A glycine in a helix of glutathione transferase FosA offered a shallow landing place, with no side chain in the way, for the third helix of a 73-residue minibinder. FosA is a bacterial enzyme that inactivates the antibiotic fosfomycin. All structures and binding effects described here were computed, not measured, and may be mistaken.

Target sequence: MATGSDISGVNHITLVVADLDRALGFYRDMLGLRLRAYGPSFAYLEGGALWLCLELGQARPAQDDSHIALSVTEAGFAHLGERLKGVPLWKDNRSEGASLYLRDPDGHKLELHVGTLASRIDHCRANDPTIQIFD

Starting binder: LRELIADIDRLIERLRSGAATEEEVAAFRAKYAGPGNNYGPPPGYKSLEDLRKYRIAMLEWLRALLAEELAAQ

A model of the two together, with the target as the first chain:
């Protein structure tokens, strides 16, 4: 059911990268996003409903835990987990669901996550009474 | 950690010069079964040149992460 909100979702995410081809090595070639457009100063990538824009410029990655989380299937998580085995992660997973916390070549923080908001809410209900849940 | 970084630098030099062989890449992967596994063939690469560029980019990415970790010790 639609929520009735005027905002209906994430349309796209833009990351500023210092080198487009290097970023494509990570996002297209390692993570498997599909290249849909490539120009002198930008690239557009697709993964399911995700539209990721890479824009050439001076990258300023977050110094805190600000990040984007990309959905993966269980099979995709296992496959990517083997490819990423031994890579230093910016965070260990302590949350419900399966996660890998990565930095891209420009230092942008990412998460690969198996799970949904619904499953997280169920977990919160079951395990932490200090959390207020709103249906 | 220092040894892995040195081996990464050596392999990048071999890749950039065009001299690296599949045997050298396989040997690196075998020696570093953990952190060396993240640069296998990507989905959808189109040419040997694309594969070489991918390998360099991913080794540089890994190297930067390891160098940061080493500096924090």
């Amino acid at each position: 059911m639609a929520t009735g909100s005027d905002i209906s979702g994430v349309n796209h995410i833009t990351l500023v990268v210092a080198d487009l081809d290097r970023a494509l090595g990570f996002y297209r070639d390692m993570l498997g996003l599909r290249l849909r457009a490539y120009g002198p100063s930008f690239a557009y990538l697709e993964g399911g409903a995700l539209w990721l824009c890479l824009e050439l410029g001076q990258a300023r990655p977050a110094q805190d835990d600000s990040h984007i989380a990309l959905s993966v299937t269980e099979a995709g998580f296992a496959h990517l987990g083997e490819r990423l085995k031994g890579v230093p992660l910016w965070k260990d997973n302590r949350s419900e669901g399966a996660s890998l916390y990565l930095r891209d070549p420009d230092g942008h923080k990412l998460e690969l996550h198996v799970g949904t908001l619904a499953s997280r809410i169920d977990h919160c209900r079951a395990n932490d009474p200090t959390i207020q849940i709103f249906d | 950690l220092r040894e892995l970084i040195a081996d990464i630098d050596r392999l990048i030099e071999r890749l950039r010069s065009g001299a690296a062989t599949e045997e050298e890449v396989a040997a690196f992967r075998a020696k570093y079964a953990g952190p060396g596994n993240n640069y296998g063939p990507p989905p959808g690469y189109k040419s040997l040149e694309d594969l070489r560029k991918y390998r360099i980019a991913m080794l540089e990415w890994l190297r930067a992460l390891l160098a940061e970790e080493l500096a924090a010790q």

The binder's Tyr54 and Met58 covered that glycine, target Gly25. Nearby, binder Trp61 lay against the target's Phe26, Met30, Val87 and Pro105. Each variant was compared with the template, the best design up to that point. All changes were in the binder.

## Variant 1: M58Y and A64S

Both changes fell in helix 3, where Met58 rested on target Gly25 and Met30 and Ala64 had no consistent contact. The variant underperformed severely in silico. No reliable bound arrangement emerged. A rigid aromatic ring may have fitted poorly where flexible methionine had lain, although the serine could have contributed.

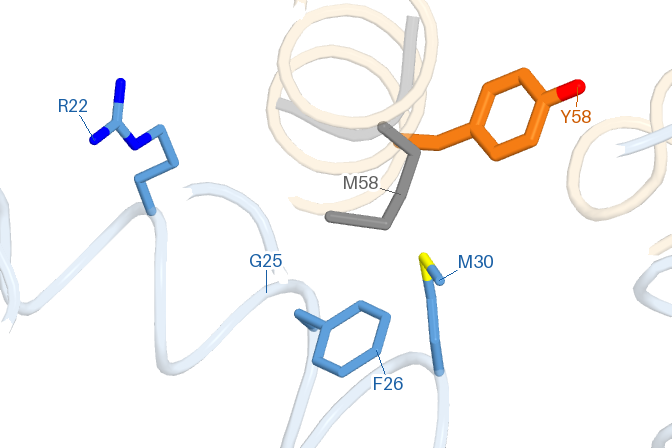
M58Y near target Arg22, Gly25, Phe26 and Met30, with the old side chain gray, the new one orange and target residues blue. Throughout, dashed lines are the polar contacts of just the one model drawn; the discussion ignores those that don't recur across predictions.

## Variant 2: N38H and E68V

Loop residue Asn38 grazed target Met30, and Glu68 in helix 3 formed a salt bridge with target Arg103. Predicted binding was greatly reduced. The complex could not be modelled confidently. Valine cannot pair with arginine, a plausible cost, but the histidine's effect was not separated.

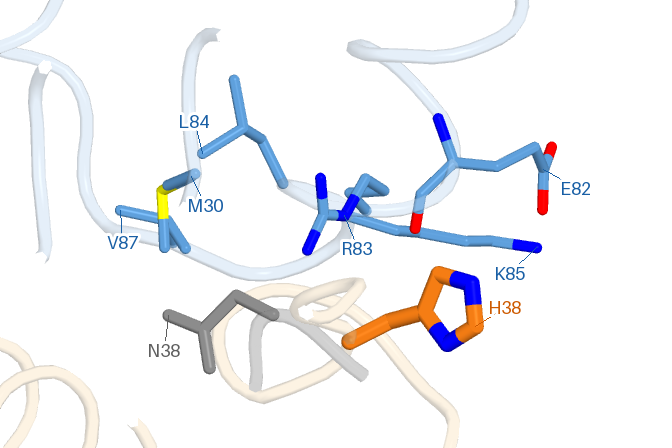
N38H overlaid on the earlier pose, near target Met30, Arg83 and Lys85.

## Variant 3: N38D

Asn38, with its slight contact to target Met30, became aspartate. This was predicted to improve binding, and the variant became the template. Asp38 made no consistent contact, but binder Pro43 gained target Leu24 and binder Tyr54 gained target Asp21. The benefit may have been indirect, through the loop's conformation.

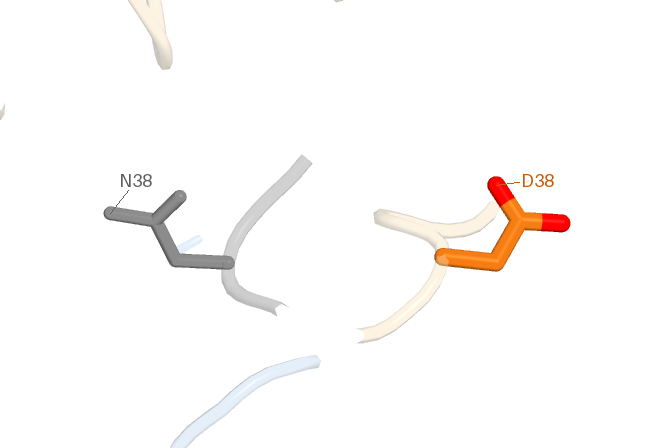
N38D with the old binder overlaid on the new pose and no target residue near enough to draw.

## Variant 4: Y54R

Tyr54 in helix 3 lay against target Asp21 and Gly25 and hydrogen-bonded to Asp29. The arginine variant was a poorer predicted binder. Arg54 kept the Gly25 contact, bonded to the Asp21 backbone and formed a salt bridge with Asp29. It also approached target Arg28, whose like charge may have offset those gains.

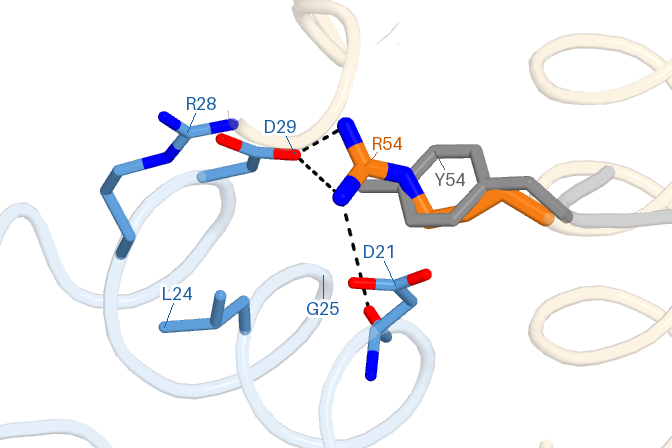
Y54R among target Asp21, Gly25, Arg28 and Asp29.

## Variant 5: L65F

Leu65 in helix 3 sat against Pro88 in a target loop. Phenylalanine was predicted to impair binding severely. The binder had no dependable placement, suggesting that hydrophobicity was not enough here and that the larger, flat ring fitted badly.

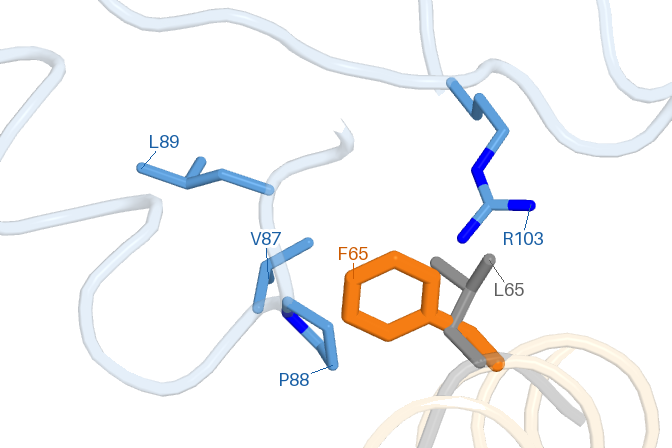
L65F overlaid on the earlier pose, near target Val87, Pro88 and Arg103.

## Variant 6: M58F and E68V

In the template, Met58 contacted target Arg22 and Gly25, while Glu68 paired with target Arg103. The double variant underperformed by a wide margin in silico. Its docking was uncertain. Crowding over Gly25, loss of the salt bridge or both could have been responsible.

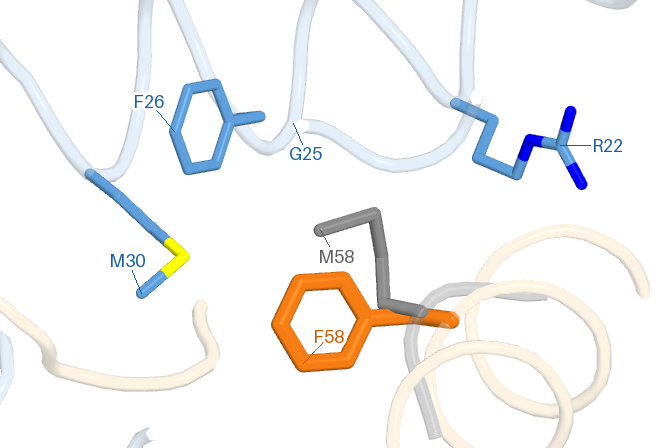
M58F overlaid on the earlier pose, near target Arg22, Gly25, Phe26 and Met30.

## Variant 7: P41E

The backbone of loop residue Pro41 hydrogen-bonded to target Arg28. With glutamate, predicted binding was reduced. The binder shifted, and the Glu41 backbone bonded to target Arg83 instead. Binder Pro42 lost target Asp21, and Pro43 lost Leu24 and Leu35. Proline's restricted backbone had probably helped position this stretch.

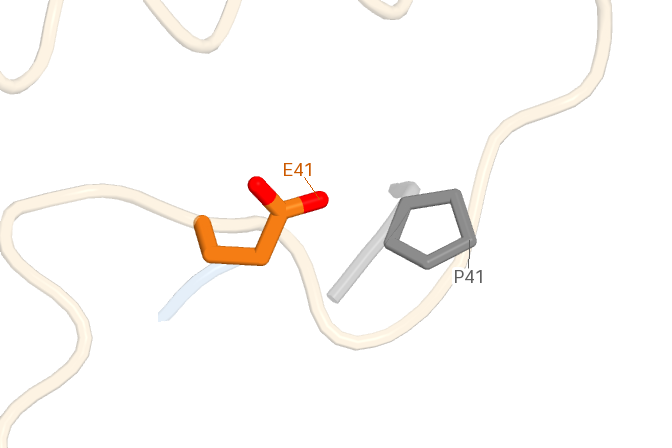
P41E with the old binder overlaid on the new pose and no target residue near enough to draw.

## Variant 8: G34P

Loop residue Gly34 brushed the target from Glu82 through Lys85. Proline made the design a poorer predicted binder. Pro34 had no consistent contact, although neighboring Pro35 gained target Met30. The loop may have needed glycine's small size or backbone freedom to approach that stretch.

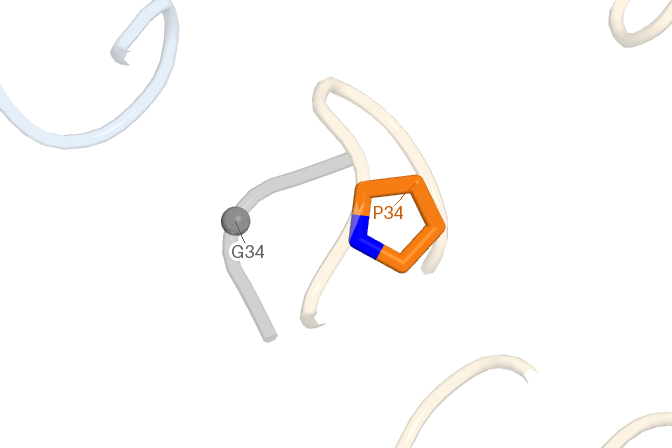
G34P with the old binder overlaid on the new pose and no target residue near enough to draw.

## Variant 9: P42D

Pro42, in the same loop, rested on target Asp21. The aspartate variant underperformed in silico. Asp42 made no lasting contact, and the binder shifted. Its Pro41 traded target Arg28 for Arg83, while Pro43 left Leu24 and Leu35. As with P41E, removing a proline may have loosened the loop, and repulsion from Asp21 could have added to this.

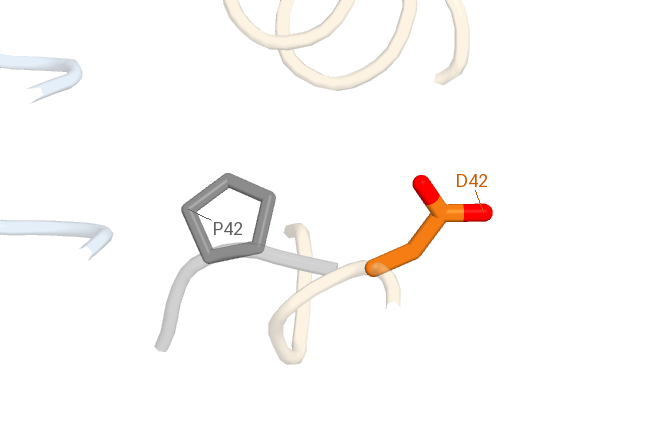
P42D with the old binder overlaid on the new pose and no target residue near enough to draw.

## Variant 10: P35E and L62P

Loop residue Pro35 lightly touched target Arg83 and Lys85 through Val87, and Leu62 in helix 3 lay on Val87. Together, the changes were predicted to impair binding. Glu35 contacted target Gly86, but Pro62 had no regular partner, and binder Trp61 lost its hydrogen bond to the target's Asp104 backbone. Proline may have distorted the helix, though neither change was tested alone.

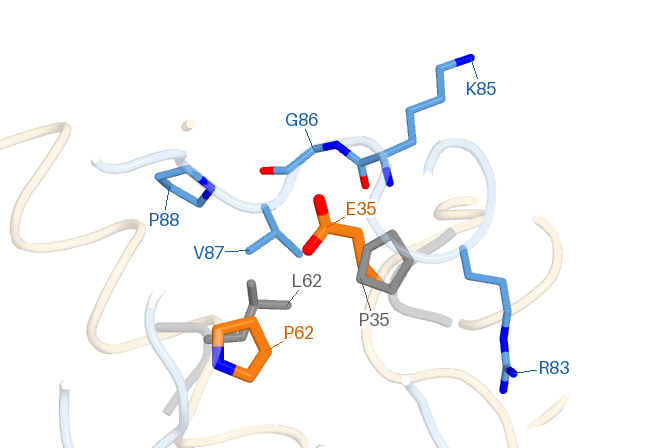
P35E and L62P near target Lys85, Gly86, Val87 and Pro88.

## Variant 11: P41F and E68Q

Pro41 made the backbone bond to target Arg28, and Glu68 the salt bridge to target Arg103. Predicted binding was sharply reduced. No trustworthy complex was obtained. Glutamine kept roughly the shape of glutamate without its charge, while phenylalanine removed a loop constraint, so either could have mattered.

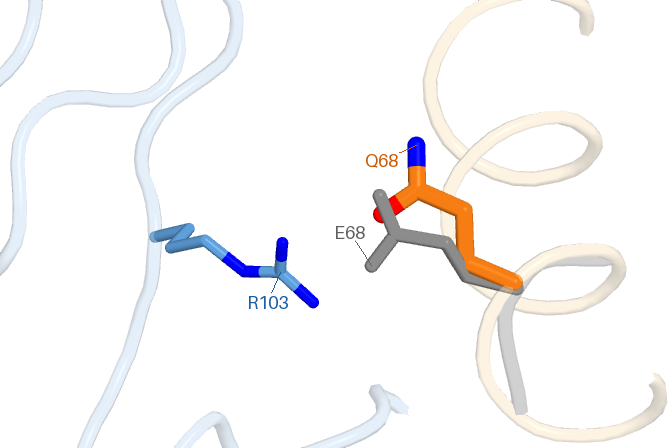
E68Q overlaid on the earlier pose, near target Arg103.

## Variant 12: M58D

Met58, lying over target Arg22 and Gly25, became aspartate. The variant was a much poorer predicted binder. It could not be placed with confidence. Along with the two aromatic variants, this suggested that the position suited a flexible, nonpolar side chain, even with an arginine nearby.

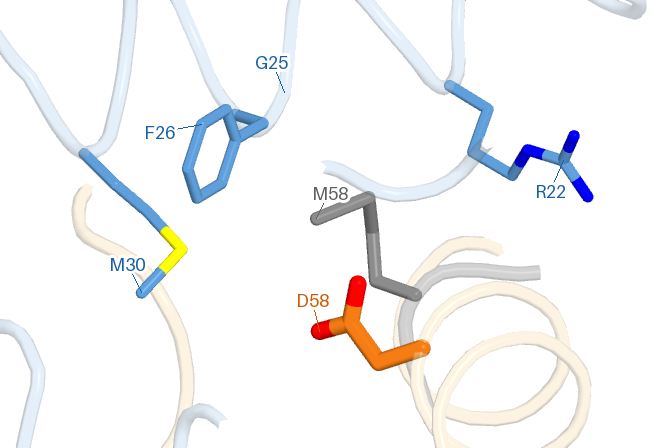
M58D near target Arg22, Gly25, Phe26 and Met30.

## Variant 13: Y45F and Y54L

Loop residue Tyr45 had no consistent contact, whereas Tyr54 touched target Asp21 and Gly25 and bonded to Asp29. The variant outperformed the template in silico and replaced it. Phe45 likewise lacked a partner, and Leu54 only skimmed Asp21 and Arg22. Binder Gly34 gained backbone-to-backbone hydrogen bonds with target Arg83 and Lys85, and Pro35 settled on Gly86, although Trp61 lost Val87. Better seating of the loop may explain the gain, which could not be assigned to either change.

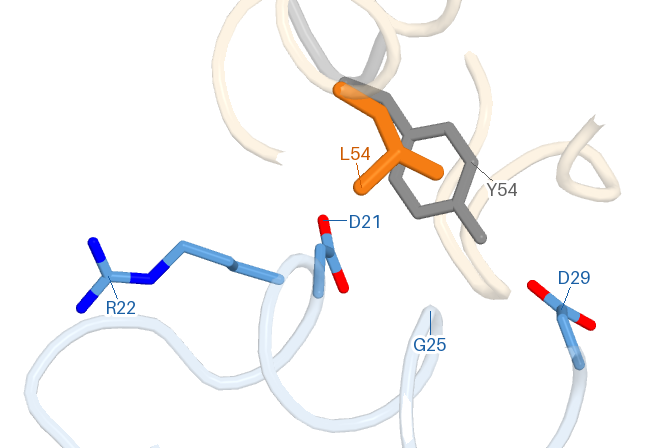
Y54L near target Asp21, Arg22, Gly25 and Asp29.

## Variant 14: G40A

Loop residue Gly40 hydrogen-bonded through its backbone to target Asp29. With alanine, predicted binding was improved, and the change was carried into the template. Ala40 kept the same bond, so the contacts did not explain the gain. Its methyl group may have steadied the loop in the bound shape.

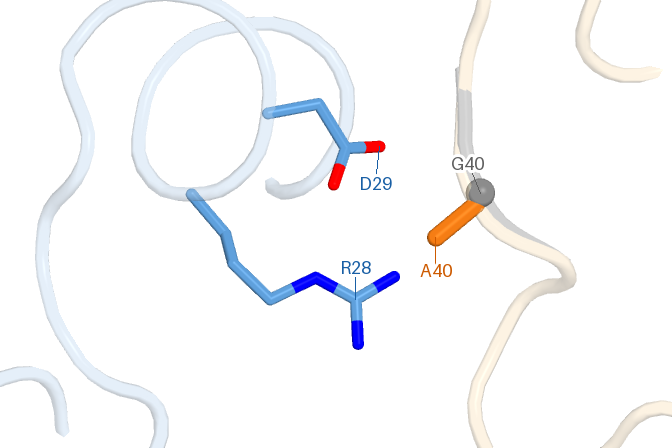
G40A beside target Arg28 and Asp29.

## Variant 15: L54Q

Leu54 made only glancing contact with target Asp21 and Arg22. Glutamine was predicted to impair binding greatly. Gln54 bonded to the Asp21 backbone, but binder Asn37 lost target Met30, and binder Tyr39 lost Gly25 and Asp29. The new bond apparently came at the expense of loop packing.

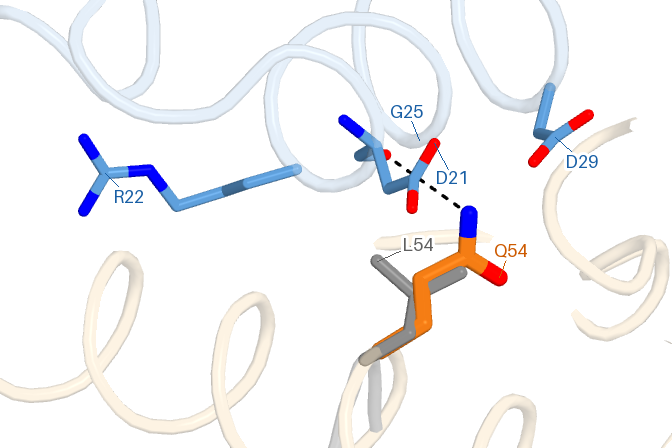
L54Q near target Asp21, Arg22, Gly25 and Asp29.

## Variant 16: L54M

Leu54, at the fringe of target Asp21 and Arg22, became methionine. This variant underperformed drastically in silico. Met54 pressed on target Asp21 and Leu24, and no lost contact accounted for the result. Since arginine and glutamine had also fared poorly, long, flexible side chains may have been unsuitable here regardless of polarity.

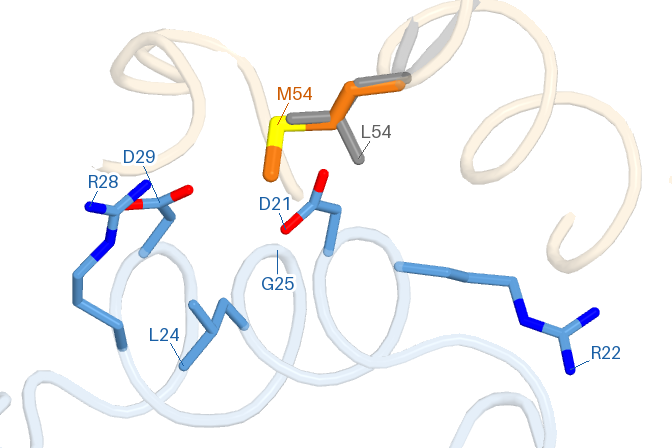
L54M near target Asp21, Arg22, Leu24 and Gly25.

## Variant 17: P42I

Pro42 still rested on target Asp21. Isoleucine produced a far poorer predicted binder. Ile42 reached target Leu24 and Tyr38 as well as Asp21, and several contacts formed elsewhere. However, binder Gly34 lost both backbone bonds and Pro35 left target Gly86. With the aspartate result, this suggested that proline's control of loop shape mattered more than added packing.

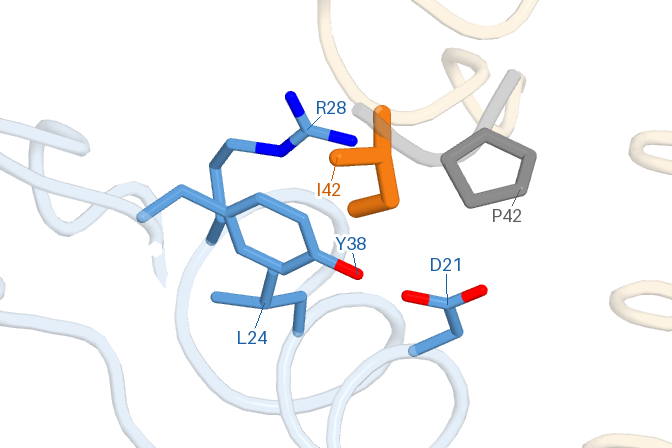
P42I among target Asp21, Leu24, Arg28 and Tyr38.

## Variant 18: G34D

Gly34 joined its backbone to those of target Arg83 and Lys85 through hydrogen bonds. Predicted binding was reduced with aspartate. Asp34 held no consistent contact, binder Pro35 lost target Gly86, and binder Asn37 lost Met30. As with proline, a side chain here seemed to hinder close approach, even one opposite in charge to the nearby target residues.

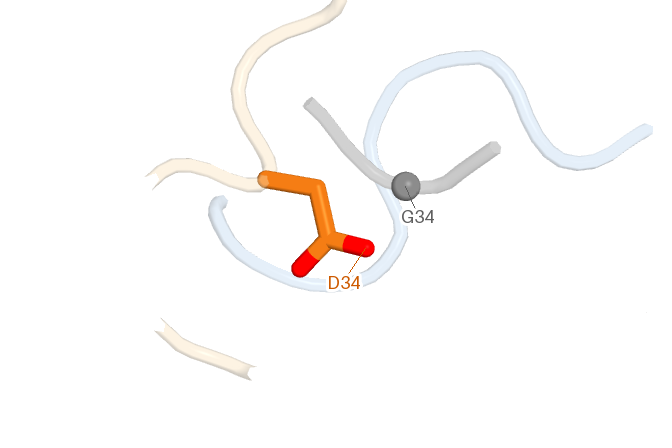
G34D with the old binder overlaid on the new pose and no target residue near enough to draw.

## The final design and the target's preferences

The best design was variant 14, carrying N38D, G40A, Y45F and Y54L. Its predicted binding was greatly improved over the start, and its interface was modelled with confidence.

Final binder: LRELIADIDRLIERLRSGAATEEEVAAFRAKYAGPGNDYAPPPGFKSLEDLRKLRIAMLEWLRALLAEELAAQ

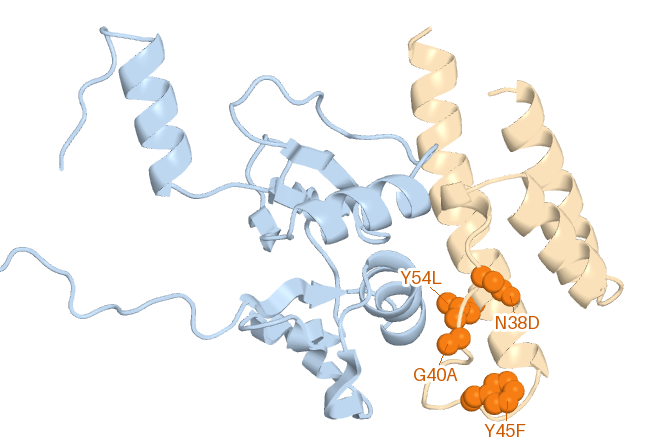
The final complex, with the target pale blue, the binder pale orange and side chains differing from the start as orange spheres.

The predictions favored a largely nonpolar face on binder helix 3. Flexible Met58 covered target Arg22, Gly25, Phe26 and Pro105. Trp61, never varied, contacted Phe26, Met30 and Pro105 and bonded to the Asp104 backbone. Binder leucines 62, 65 and 66 covered target Val87 and Pro88. An acidic residue at 68 appeared to suit target Arg103, although Glu68 was never changed alone.

In the binder loop, the predictions favored shape and backbone hydrogen bonds: glycine at 34 against target Arg83 and Lys85, alanine at 40 against Asp29, and prolines at 41 and 42 beside Arg28 and Asp21. These appeared to position binder Tyr39 over target Gly25, Asp29 and Met30, and Pro43 on Leu24, Leu35 and Tyr38. Aspartate was preferred at 38 despite lacking a steady contact, as was a lightly engaged leucine at 54, introduced together with Phe45.

The predictions argued against long, flexible side chains at 54, aspartate at 58, phenylalanine at 65, and replacing Gly34, Pro41 or Pro42. Aromatic rings at 58 and proline at 62 were also suspect, though tested only alongside other changes.